# Designing a minibinder against a Stage 0 sporulation protein A homolog

The target is the Stage 0 sporulation protein A homolog from Clostridia.

Target sequence: MNVMNGYEAAEKIRELSADVPIVAMTADVIMGVRNKCEESGIYHYISKPFNPDQLIQIIKDIILENESTIDGDTTVLDRKLGLKNMGDNLELYLQVLEEYRNENQDTLERLETAVREKRYVHAAQIVHKVKGSSGSIGAKSLYDAAILLQKALDEENEDEIIPLHQRFAKLLKKLLEELM

Starting minibinder sequence: SKSKAELQIEAAAAMIEAAKNGEVDATEEDLEEFAKETKELEKEAEESGEVLINAFPPKGGVPIFIFFPP

This is the structural model for those sequences.
């Protein structure tokens, strides 16, 4: 009897469907696991052990996420809003965007480490800094995700931290790709 | 012969195809039953150390759950 690993299973499922949501149920959600999962087409995660309500919630979130993509808004950065926040000063706005990109090159890794080590006060400080700068440049969805994640970190609500961190990380990664 | 994971992937494939055709309509009761079933699979996955897969056939999509061994 051949034992199939989770990444091999995900690759086989991707051969059947390019876009079906795949959720990895794993004991440890760290950067190395996330990178390998993403190479196999896995973009959703839930920590073991879980309770059934967590499972139900992630299914509902996935369903709602799929519905929101119908509207066609795929960008994180609202440049019109960001420019307005900078008094319509284009040169300043472009400089602030470059500084944002440079300052946040390692933010995903730093946040992942802080959450993995259960340093929730430190993680909240990282998220708080990103929240402020994201709002300023016009990344509203990232700003909103940061508010929710910061609240979960402040409350040390581990069941909420995992999915909110995943959402925040996805948006920040996409924003950084948009700034290149 | 096919492994348990391979059989579960084939069952998921059938659900994926049914969801594309609009043949599956899942209720709140179906969601609650799926959650209970998946919790039982968590125990089985932990005891066996094997990758196990389950699929939920919701309207418009099918999330696939893969249990990674420790």
């Amino acid at each position: 009897m051949n034992v199939m690993n989770g990444y091999e299973a995900a690759e086989k499922i991707r051969e059947l469907s390019a876009d079906v949501p795949i959720v990895a149920m794993t004991a440890d959600v760290i950067m190395g696991v996330r990178n390998k999962c993403e190479e196999s087409g896995i973009y959703h995660y839930i920590s073991k052990p879980f309770n059934p309500d967590q499972l139900i919630q992630i299914i509902k979130d996935i369903i709602l996420e799929n519905e929101s993509t119908i509207d066609g808004d795929t960008t994180v950065l609202d440049r019109k809003l960001g420019l307005k926040n900078m008094g319509d000063n284009l040169e300043l706005y472009l400089q602030v965007l470059e500084e944002y990109r440079n300052e946040n090159q390692d933010t995903l890794e730093r946040l992942e480490t802080a959450v993995r080590e259960k340093r929730y006060v430190h993680a909240a400080q990282i998220v708080h800094k990103v929240k402020g700068s994201s709002g300023s440049i016009g990344a509203k969805s990232l700003y909103d995700a940061a508010i929710l994640l910061q609240k979960a970190l402040d409350e040390e609500n581990e069941d909420e931290i995992i999915p909110l961190h995943q959402r925040f990380a996805k948006l920040l990664k996409k924003l950084l790709e948009e700034l290149m | 012969s096919k492994s348990k994971a391979e059989l579960q992937i084939e069952a998921a494939a059938a659900m994926i195809e049914a969801a594309k055709n609009g043949e599956v309509d899942a209720t709140e009761e179906d969601l609650e039953e799926f959650a209970k079933e998946t919790k039982e699979l968590e125990k089985e996955a932990e005891e066996s150390g094997e990758v196990l897969i389950n699929a939920f056939p919701p309207k418009g999509g099918v999330p696939i759950f893969i249990f990674f061994p420790p």

Every structure and binding effect described here is predicted by computation, not measured.

## 1. L31->D/E32->D

What happens when two neighbours in the binder's second helix both become aspartate? The variant is predicted to bind worse, so the starting design remains the baseline.

Binder L31 lies against target I56, I59 and K60, while binder E32 only grazes I56. The variant cannot be placed reliably, so its contacts are unknown. A likely cost is putting a short, charged side chain where leucine covers a hydrophobic surface.

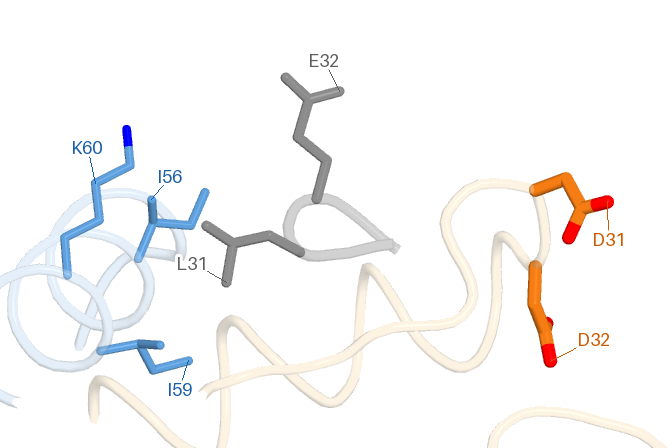
L31->D/E32->D is overlaid on the baseline pose, with old side chains in gray, new ones in orange and target I56, I59 and K60 in blue. Throughout, dashed lines are the polar contacts of just the one model drawn; the discussion ignores those that don't recur across predictions.

## 2. T38->N/E42->D

How do an asparagine and an aspartate fare farther along that helix? The modelled interface improves greatly, and this variant becomes the baseline.

Binder N38 keeps threonine's contacts with target F50 and L55 but leaves M25. The shorter acid, binder D42, stays against F50 and forms a salt bridge with target K48. Elsewhere, binder P69 gains a backbone hydrogen bond to K48, and binder I66 reaches L55. The pair may seat the binder more comfortably, but neither substitution can be credited alone.

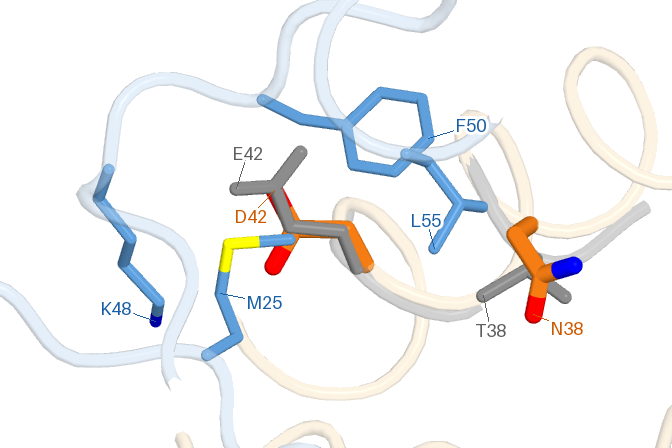
T38->N/E42->D is shown with target M25, K48, F50 and L55.

## 3. P63->M/I64->V

What do methionine and valine do in the binder's second strand? This design is predicted to bind better, and both substitutions join the baseline.

Binder P63 hardly meets target V20 and P21, whereas M63 rests against I59, I62 and I63 on a target helix. Binder V64 trades isoleucine's packing against target P21 and I62 for I13 and V20. It also makes the backbone hydrogen bonds to target P21 and V23 that the starting design has. Methionine offers hydrophobic reach, and removing proline may ease strand pairing, though the two substitutions are not tested apart.

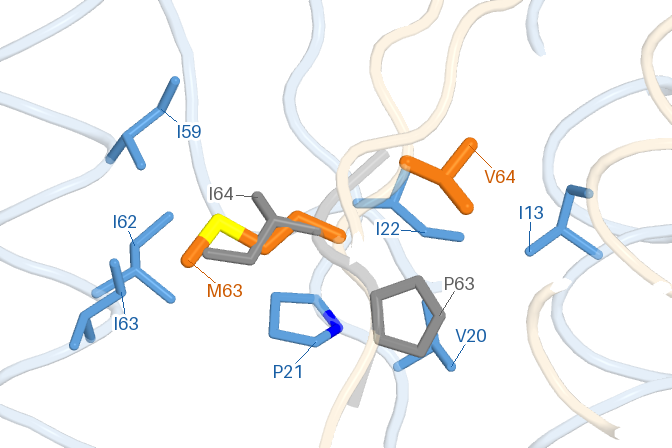
P63->M/I64->V appears with target I13, V20, P21, I59, I62 and I63.

## 4. V64->M

Does a longer side chain at this strand position make a difference? The modelled interface is about as good as before, and valine stays.

Binder M64 preserves the backbone bonds to target P21 and V23 and still touches I13, exchanging V20 for I22. The position seems tolerant of different hydrophobic side chains, perhaps because its backbone does much of the work.

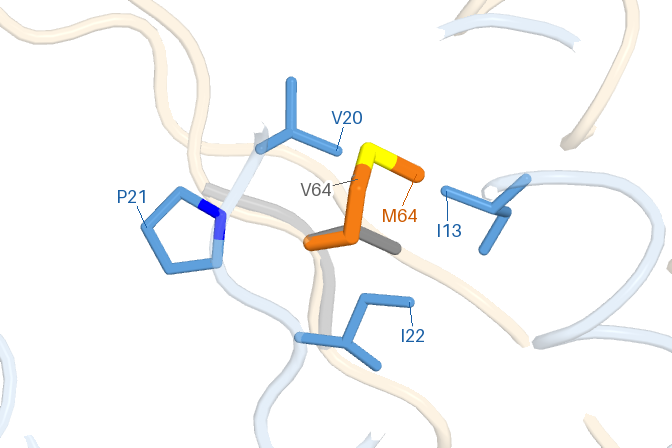
V64->M is shown beside target I13, V20, P21 and I22.

## 5. D42->E/P58->F

What if glutamate returns to the binder's second helix while a loop proline becomes phenylalanine? Predicted binding is essentially unchanged, so the baseline stands.

Binder E42 still lies against target K48 and F50, but a hydrogen bond to the F50 backbone replaces the salt bridge. Binder F58 keeps proline's contact with target I63 and adds target N66. Gains and losses may balance, which suggests that the salt bridge is replaceable.

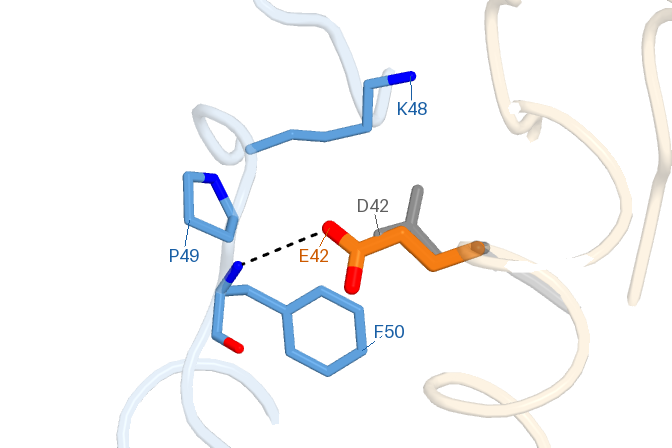
D42->E is shown with target K48, P49 and F50.

## 6. L31->Y/I66->F

How does the binder respond to new aromatic rings in its second helix and second strand? The modelled interface deteriorates sharply, and neither is kept.

Binder Y31 retains leucine's contacts with target I56 and I59 and adds K60. The strand changes more. Binder I66 sits among target A9, A10 and I22, with backbone bonds to V23 and M25. F66 loses those bonds and instead faces target V23, M25, L55 and I59. The ring may be too bulky for isoleucine's site, although tyrosine could share the blame.

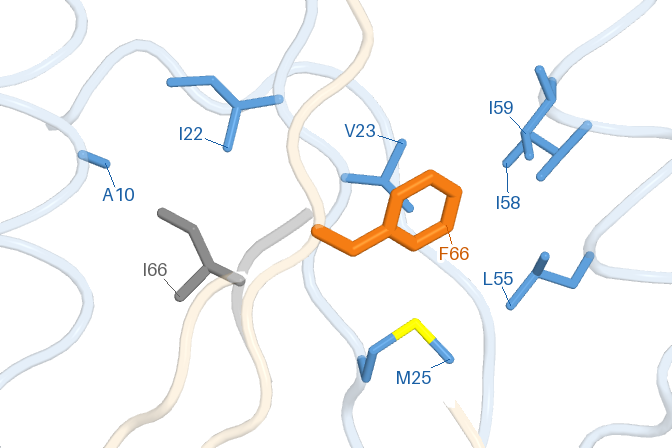
I66->F appears with target A10, I22, V23, M25, L55, I58 and I59.

## 7. V62->A

What comes of trimming the loop residue just before the binder's second strand? The variant is predicted to bind about equally well, and the baseline keeps valine.

Either side chain only brushes target V20 and P21, so there is probably little packing to lose by shortening it.

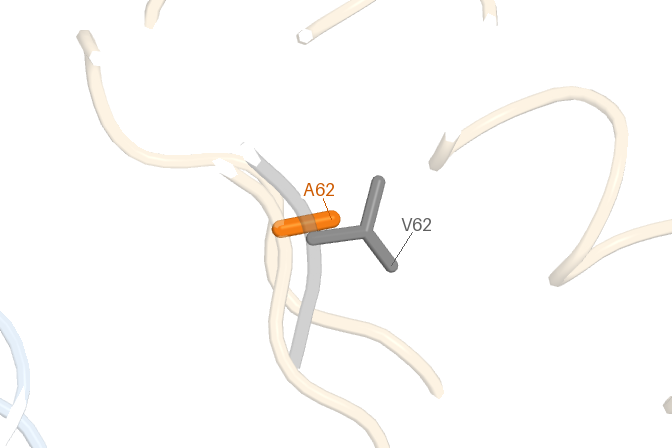
V62->A is shown with no target residue near enough to draw.

## 8. V51->G

What follows when another binder loop valine becomes glycine? Predicted binding is worse, and the substitution is dropped.

Binder V51 nestles against target N5 and G6. Glycine gives up that packing for a backbone hydrogen bond with target M4, and nearby binder I53 loses touch with target A9. The new bond and contacts gained elsewhere apparently fail to compensate. Glycine may also make the loop more flexible and costlier to hold in place.

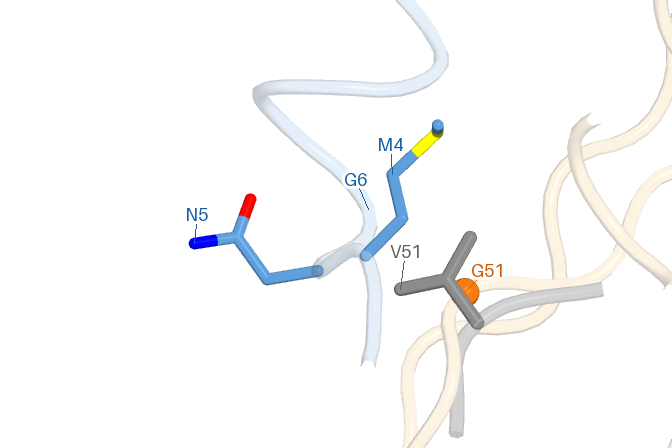
V51->G is shown beside target M4, N5 and G6.

## 9. S3->R/I9->A

What is the effect of arginine near the binder's N terminus together with alanine in its first helix? The design is predicted to bind far worse, leaving the baseline as it is.

Binder position 3 has no lasting contact with the target as either serine or arginine. Binder I9, however, spans target M4, A9, K12 and I13, and alanine holds none of them steadily. Losing this hydrophobic anchor is the likelier cause, though it is not isolated.

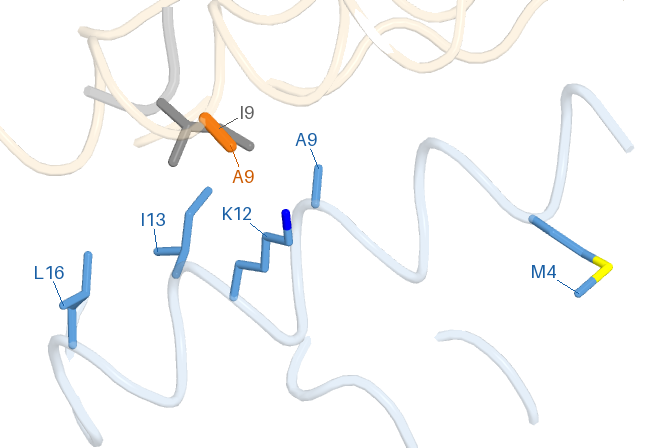
Binder I9->A appears with target M4, A9, K12, I13 and L16.

## 10. E6->A/D42->E

What happens if the binder's first helix loses an acid while one in its second helix lengthens? The modelled interface holds roughly level, and neither substitution is adopted.

Binder E6 leans on target M4, which alanine scarcely reaches. Binder E42 again swaps the salt bridge with target K48 for a hydrogen bond to the target F50 backbone. With a similar result alongside a different partner substitution, either acid appears acceptable here.

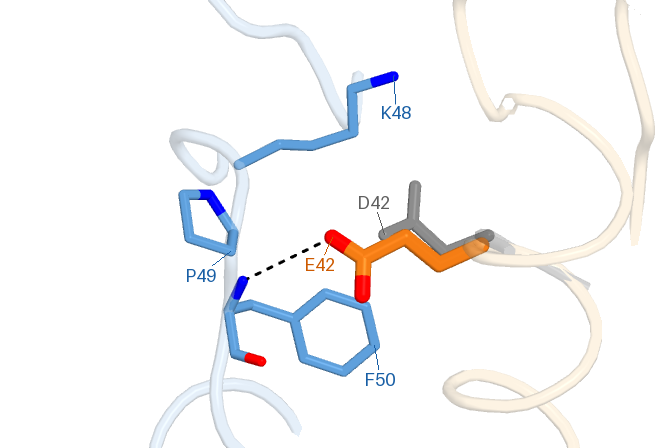
D42->E is drawn next to target K48, P49 and F50.

## 11. A35->P/F68->L

How do proline in the binder's second helix and leucine just past its second strand fare? The modelled interface deteriorates, so both are set aside.

Binder F68 fills a site formed by target G6, Y7, A24, M25, T26 and I42. Leucine keeps the backbone bonds to target M25 and K48, but its packing shrinks to T26. Binder P35 adds target L55 and I56 to alanine's contact with P52. An underfilled site could explain the result, as could proline's tendency to distort helices.

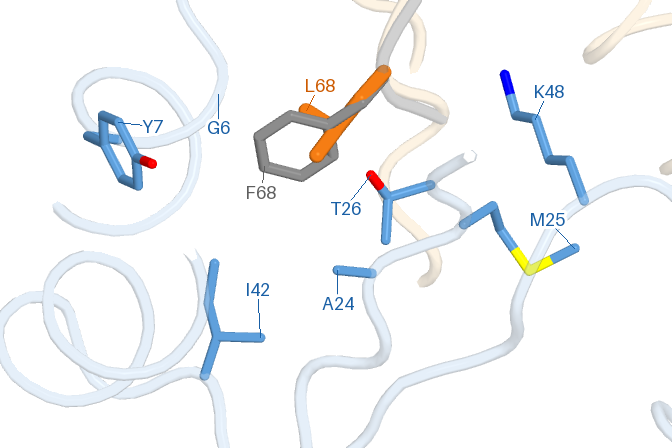
F68->L is shown among target G6, Y7, A24, M25, T26, I42 and K48.

## 12. F56->Y/F67->W

What if a phenylalanine in each binder strand becomes a larger aromatic residue? The variant is predicted to bind worse and is not carried forward.

Binder Y56 still meets target I59, and binder W67 still meets target M25. Elsewhere, binder V64 loses target V20 while binder V62 gains it, among other shifts. These contacts do not explain the decline.

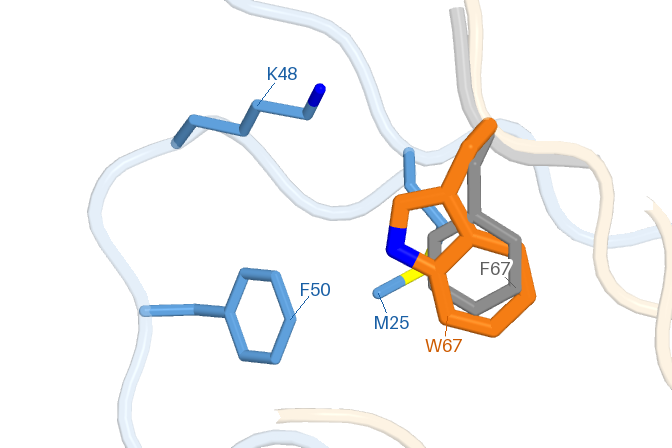
F67->W appears with target M25, K48 and F50.

## 13. D42->E/F65->P

What does proline do within the binder's second strand, paired with glutamate in the second helix? Predicted binding becomes far worse, and the baseline is retained.

In the baseline, binder F65 covers target V23, L55 and I59, and binder D42 pairs with target K48. No dependable bound arrangement emerges for the variant. Since D42->E is tolerated in variants 5 and 10, proline is the main suspect: it removes the ring and constrains the backbone in a stretch that pairs with the target's strand.

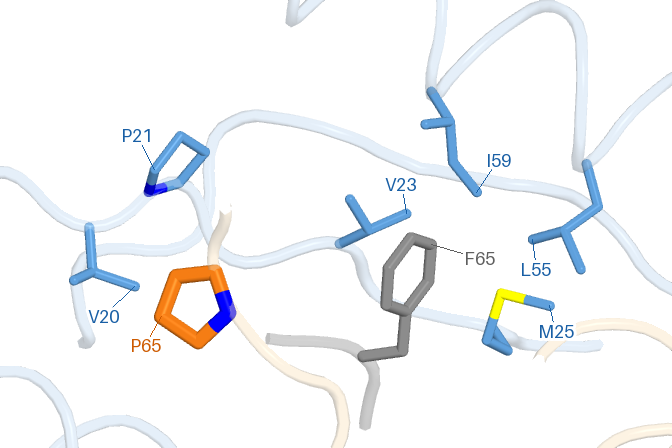
F65->P is overlaid on the baseline pose with target V20, P21, V23, M25, L55 and I59.

## 14. E32->D/F65->M

How does methionine fare at that strand position, alongside a shorter acid in the second helix? The modelled interface deteriorates, and both substitutions are discarded.

Binder E32 has no stable partner on the target, and D32 merely skims target I56. Binder M65 touches target V23 and M25 but lacks phenylalanine's contacts with L55 and I59. Binder F56 also loses I59. The broad ring probably bridges the target's strand and helix better than a flexible chain does.

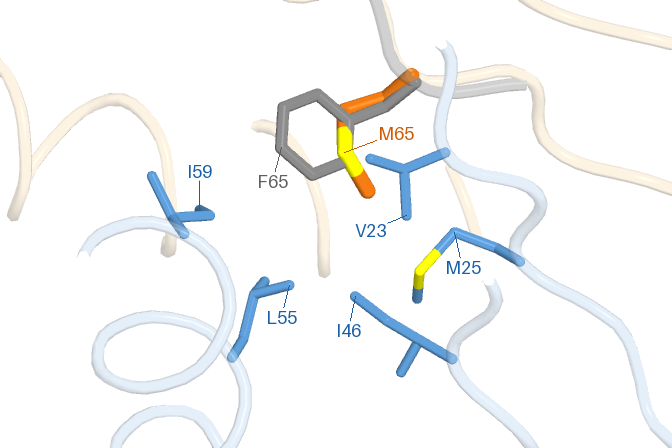
F65->M is shown with target V23, M25, I46, L55 and I59.

## 15. F65->Y/I66->T

What happens when adjacent residues in the binder's second strand both acquire hydroxyl groups? The design is predicted to bind much worse, so the baseline stays.

The binder shifts on the target. Its Y65 leaves phenylalanine's patch for target G6, A9, I13, I22 and A24, taking over the backbone bonds that binder I66 makes to target V23 and M25. Binder T66 is left with a glancing contact to M25. This looks like a strand slipping out of register, perhaps because polar groups are costly to bury in the original hydrophobic sites.

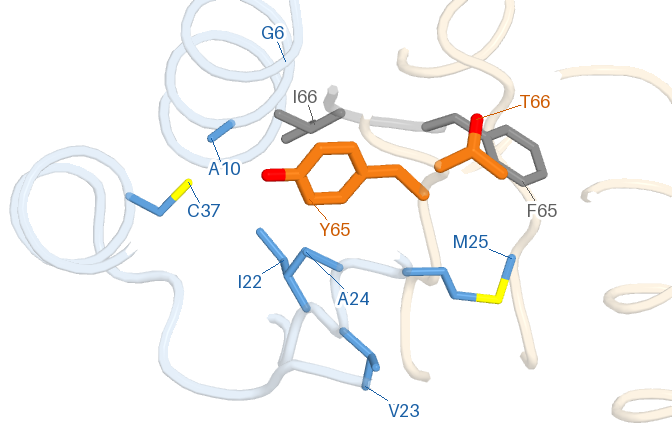
F65->Y/I66->T appears with target G6, A10, I22, V23, A24, M25 and C37.

## 16. F56->W/F68->I

What results from tryptophan in the binder's first strand and isoleucine in its terminal loop? The modelled interface deteriorates severely, and neither is kept.

Binder W56 touches target I59 as phenylalanine does. Binder I68 maintains its backbone bonds and packing against target G6 and T26, but loses packing against Y7, A24, M25 and I42. Together with variant 11, this suggests that branched aliphatic side chains fill the ring's site poorly, although neither variant changes position 68 alone.

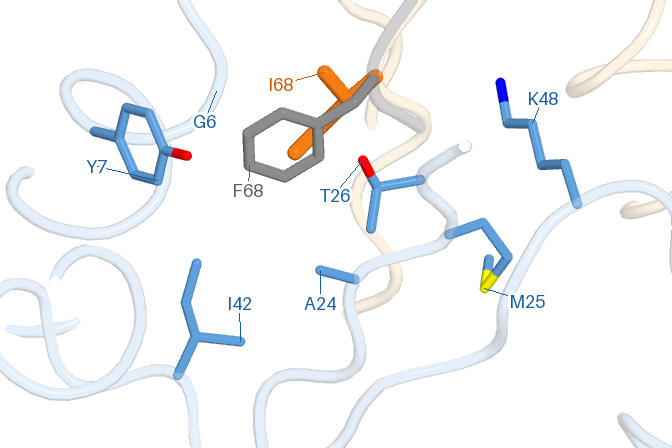
F68->I is shown among target G6, Y7, A24, M25, T26, I42 and K48.

## 17. A35->Y

What does tyrosine do in place of alanine in the binder's second helix? The variant is predicted to bind better and becomes the baseline.

Binder A35 reaches only target P52, whereas Y35 spreads across F50, N51, P52 and L55. Nearby, binder F34 gains target L55 and binder K39 hydrogen-bonds to the target F50 backbone, though some contacts elsewhere lapse. The gain belongs to this single substitution, probably because the ring covers a largely nonpolar surface beyond alanine's reach.

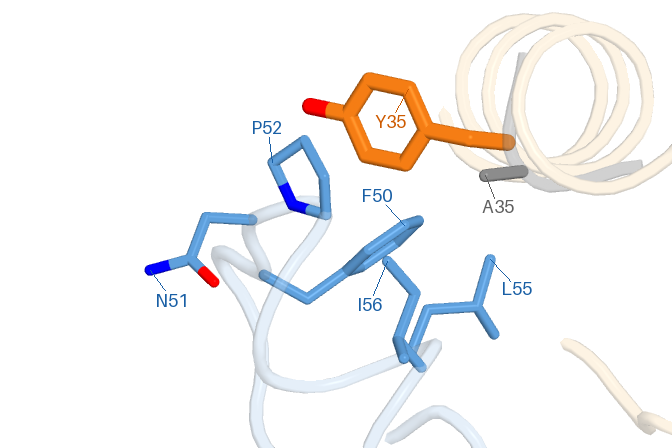
A35->Y is shown with target F50, N51, P52, L55 and I56.

## The resulting design

Variant 17 is the best overall and is predicted to bind far better than the starting design, with a confidently modelled interface. It carries A35->Y/T38->N/E42->D/P63->M/I64->V.

Final sequence: SKSKAELQIEAAAAMIEAAKNGEVDATEEDLEEFYKENKELDKEAEESGEVLINAFPPKGGVMVFIFFPP

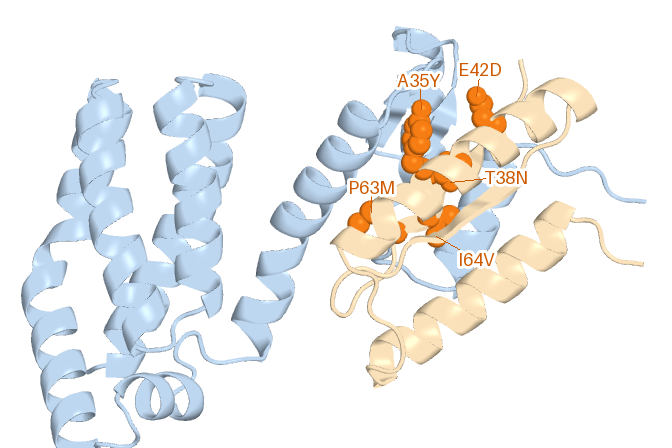
The whole final complex shows the target in pale blue, the binder in pale orange and side chains that differ from the start as orange spheres.

## What this target wants from a binder

The predictions favor a binder strand whose backbone pairs with target P21, V23 and M25, with hydrophobic side chains on both faces. On one face, binder M63 and F65 reach the target helix around I59. On the other, binder position 64 accepts valine or methionine, and binder I66 fits beside target A9, A10 and I22. Just past the strand, binder F68 supplies a ring for the site around target Y7 and A24.

Around this core, the models favor hydrophobic support from binder I9, L31 and V51, plus tyrosine at 35 over target F50 and P52. Binder N38 with an acid at 42 suits the target's K48 and F50 loop, with no clear need for a salt bridge.

The predictions disfavor proline or polar residues in the middle of the binder strand, a ring at 66, aliphatic replacements at 65 or 68, aspartate at 31, trimming 9 or 51, and enlarging the rings at 56 and 67. Most of these warnings come from paired substitutions, so they are less certain for any one position.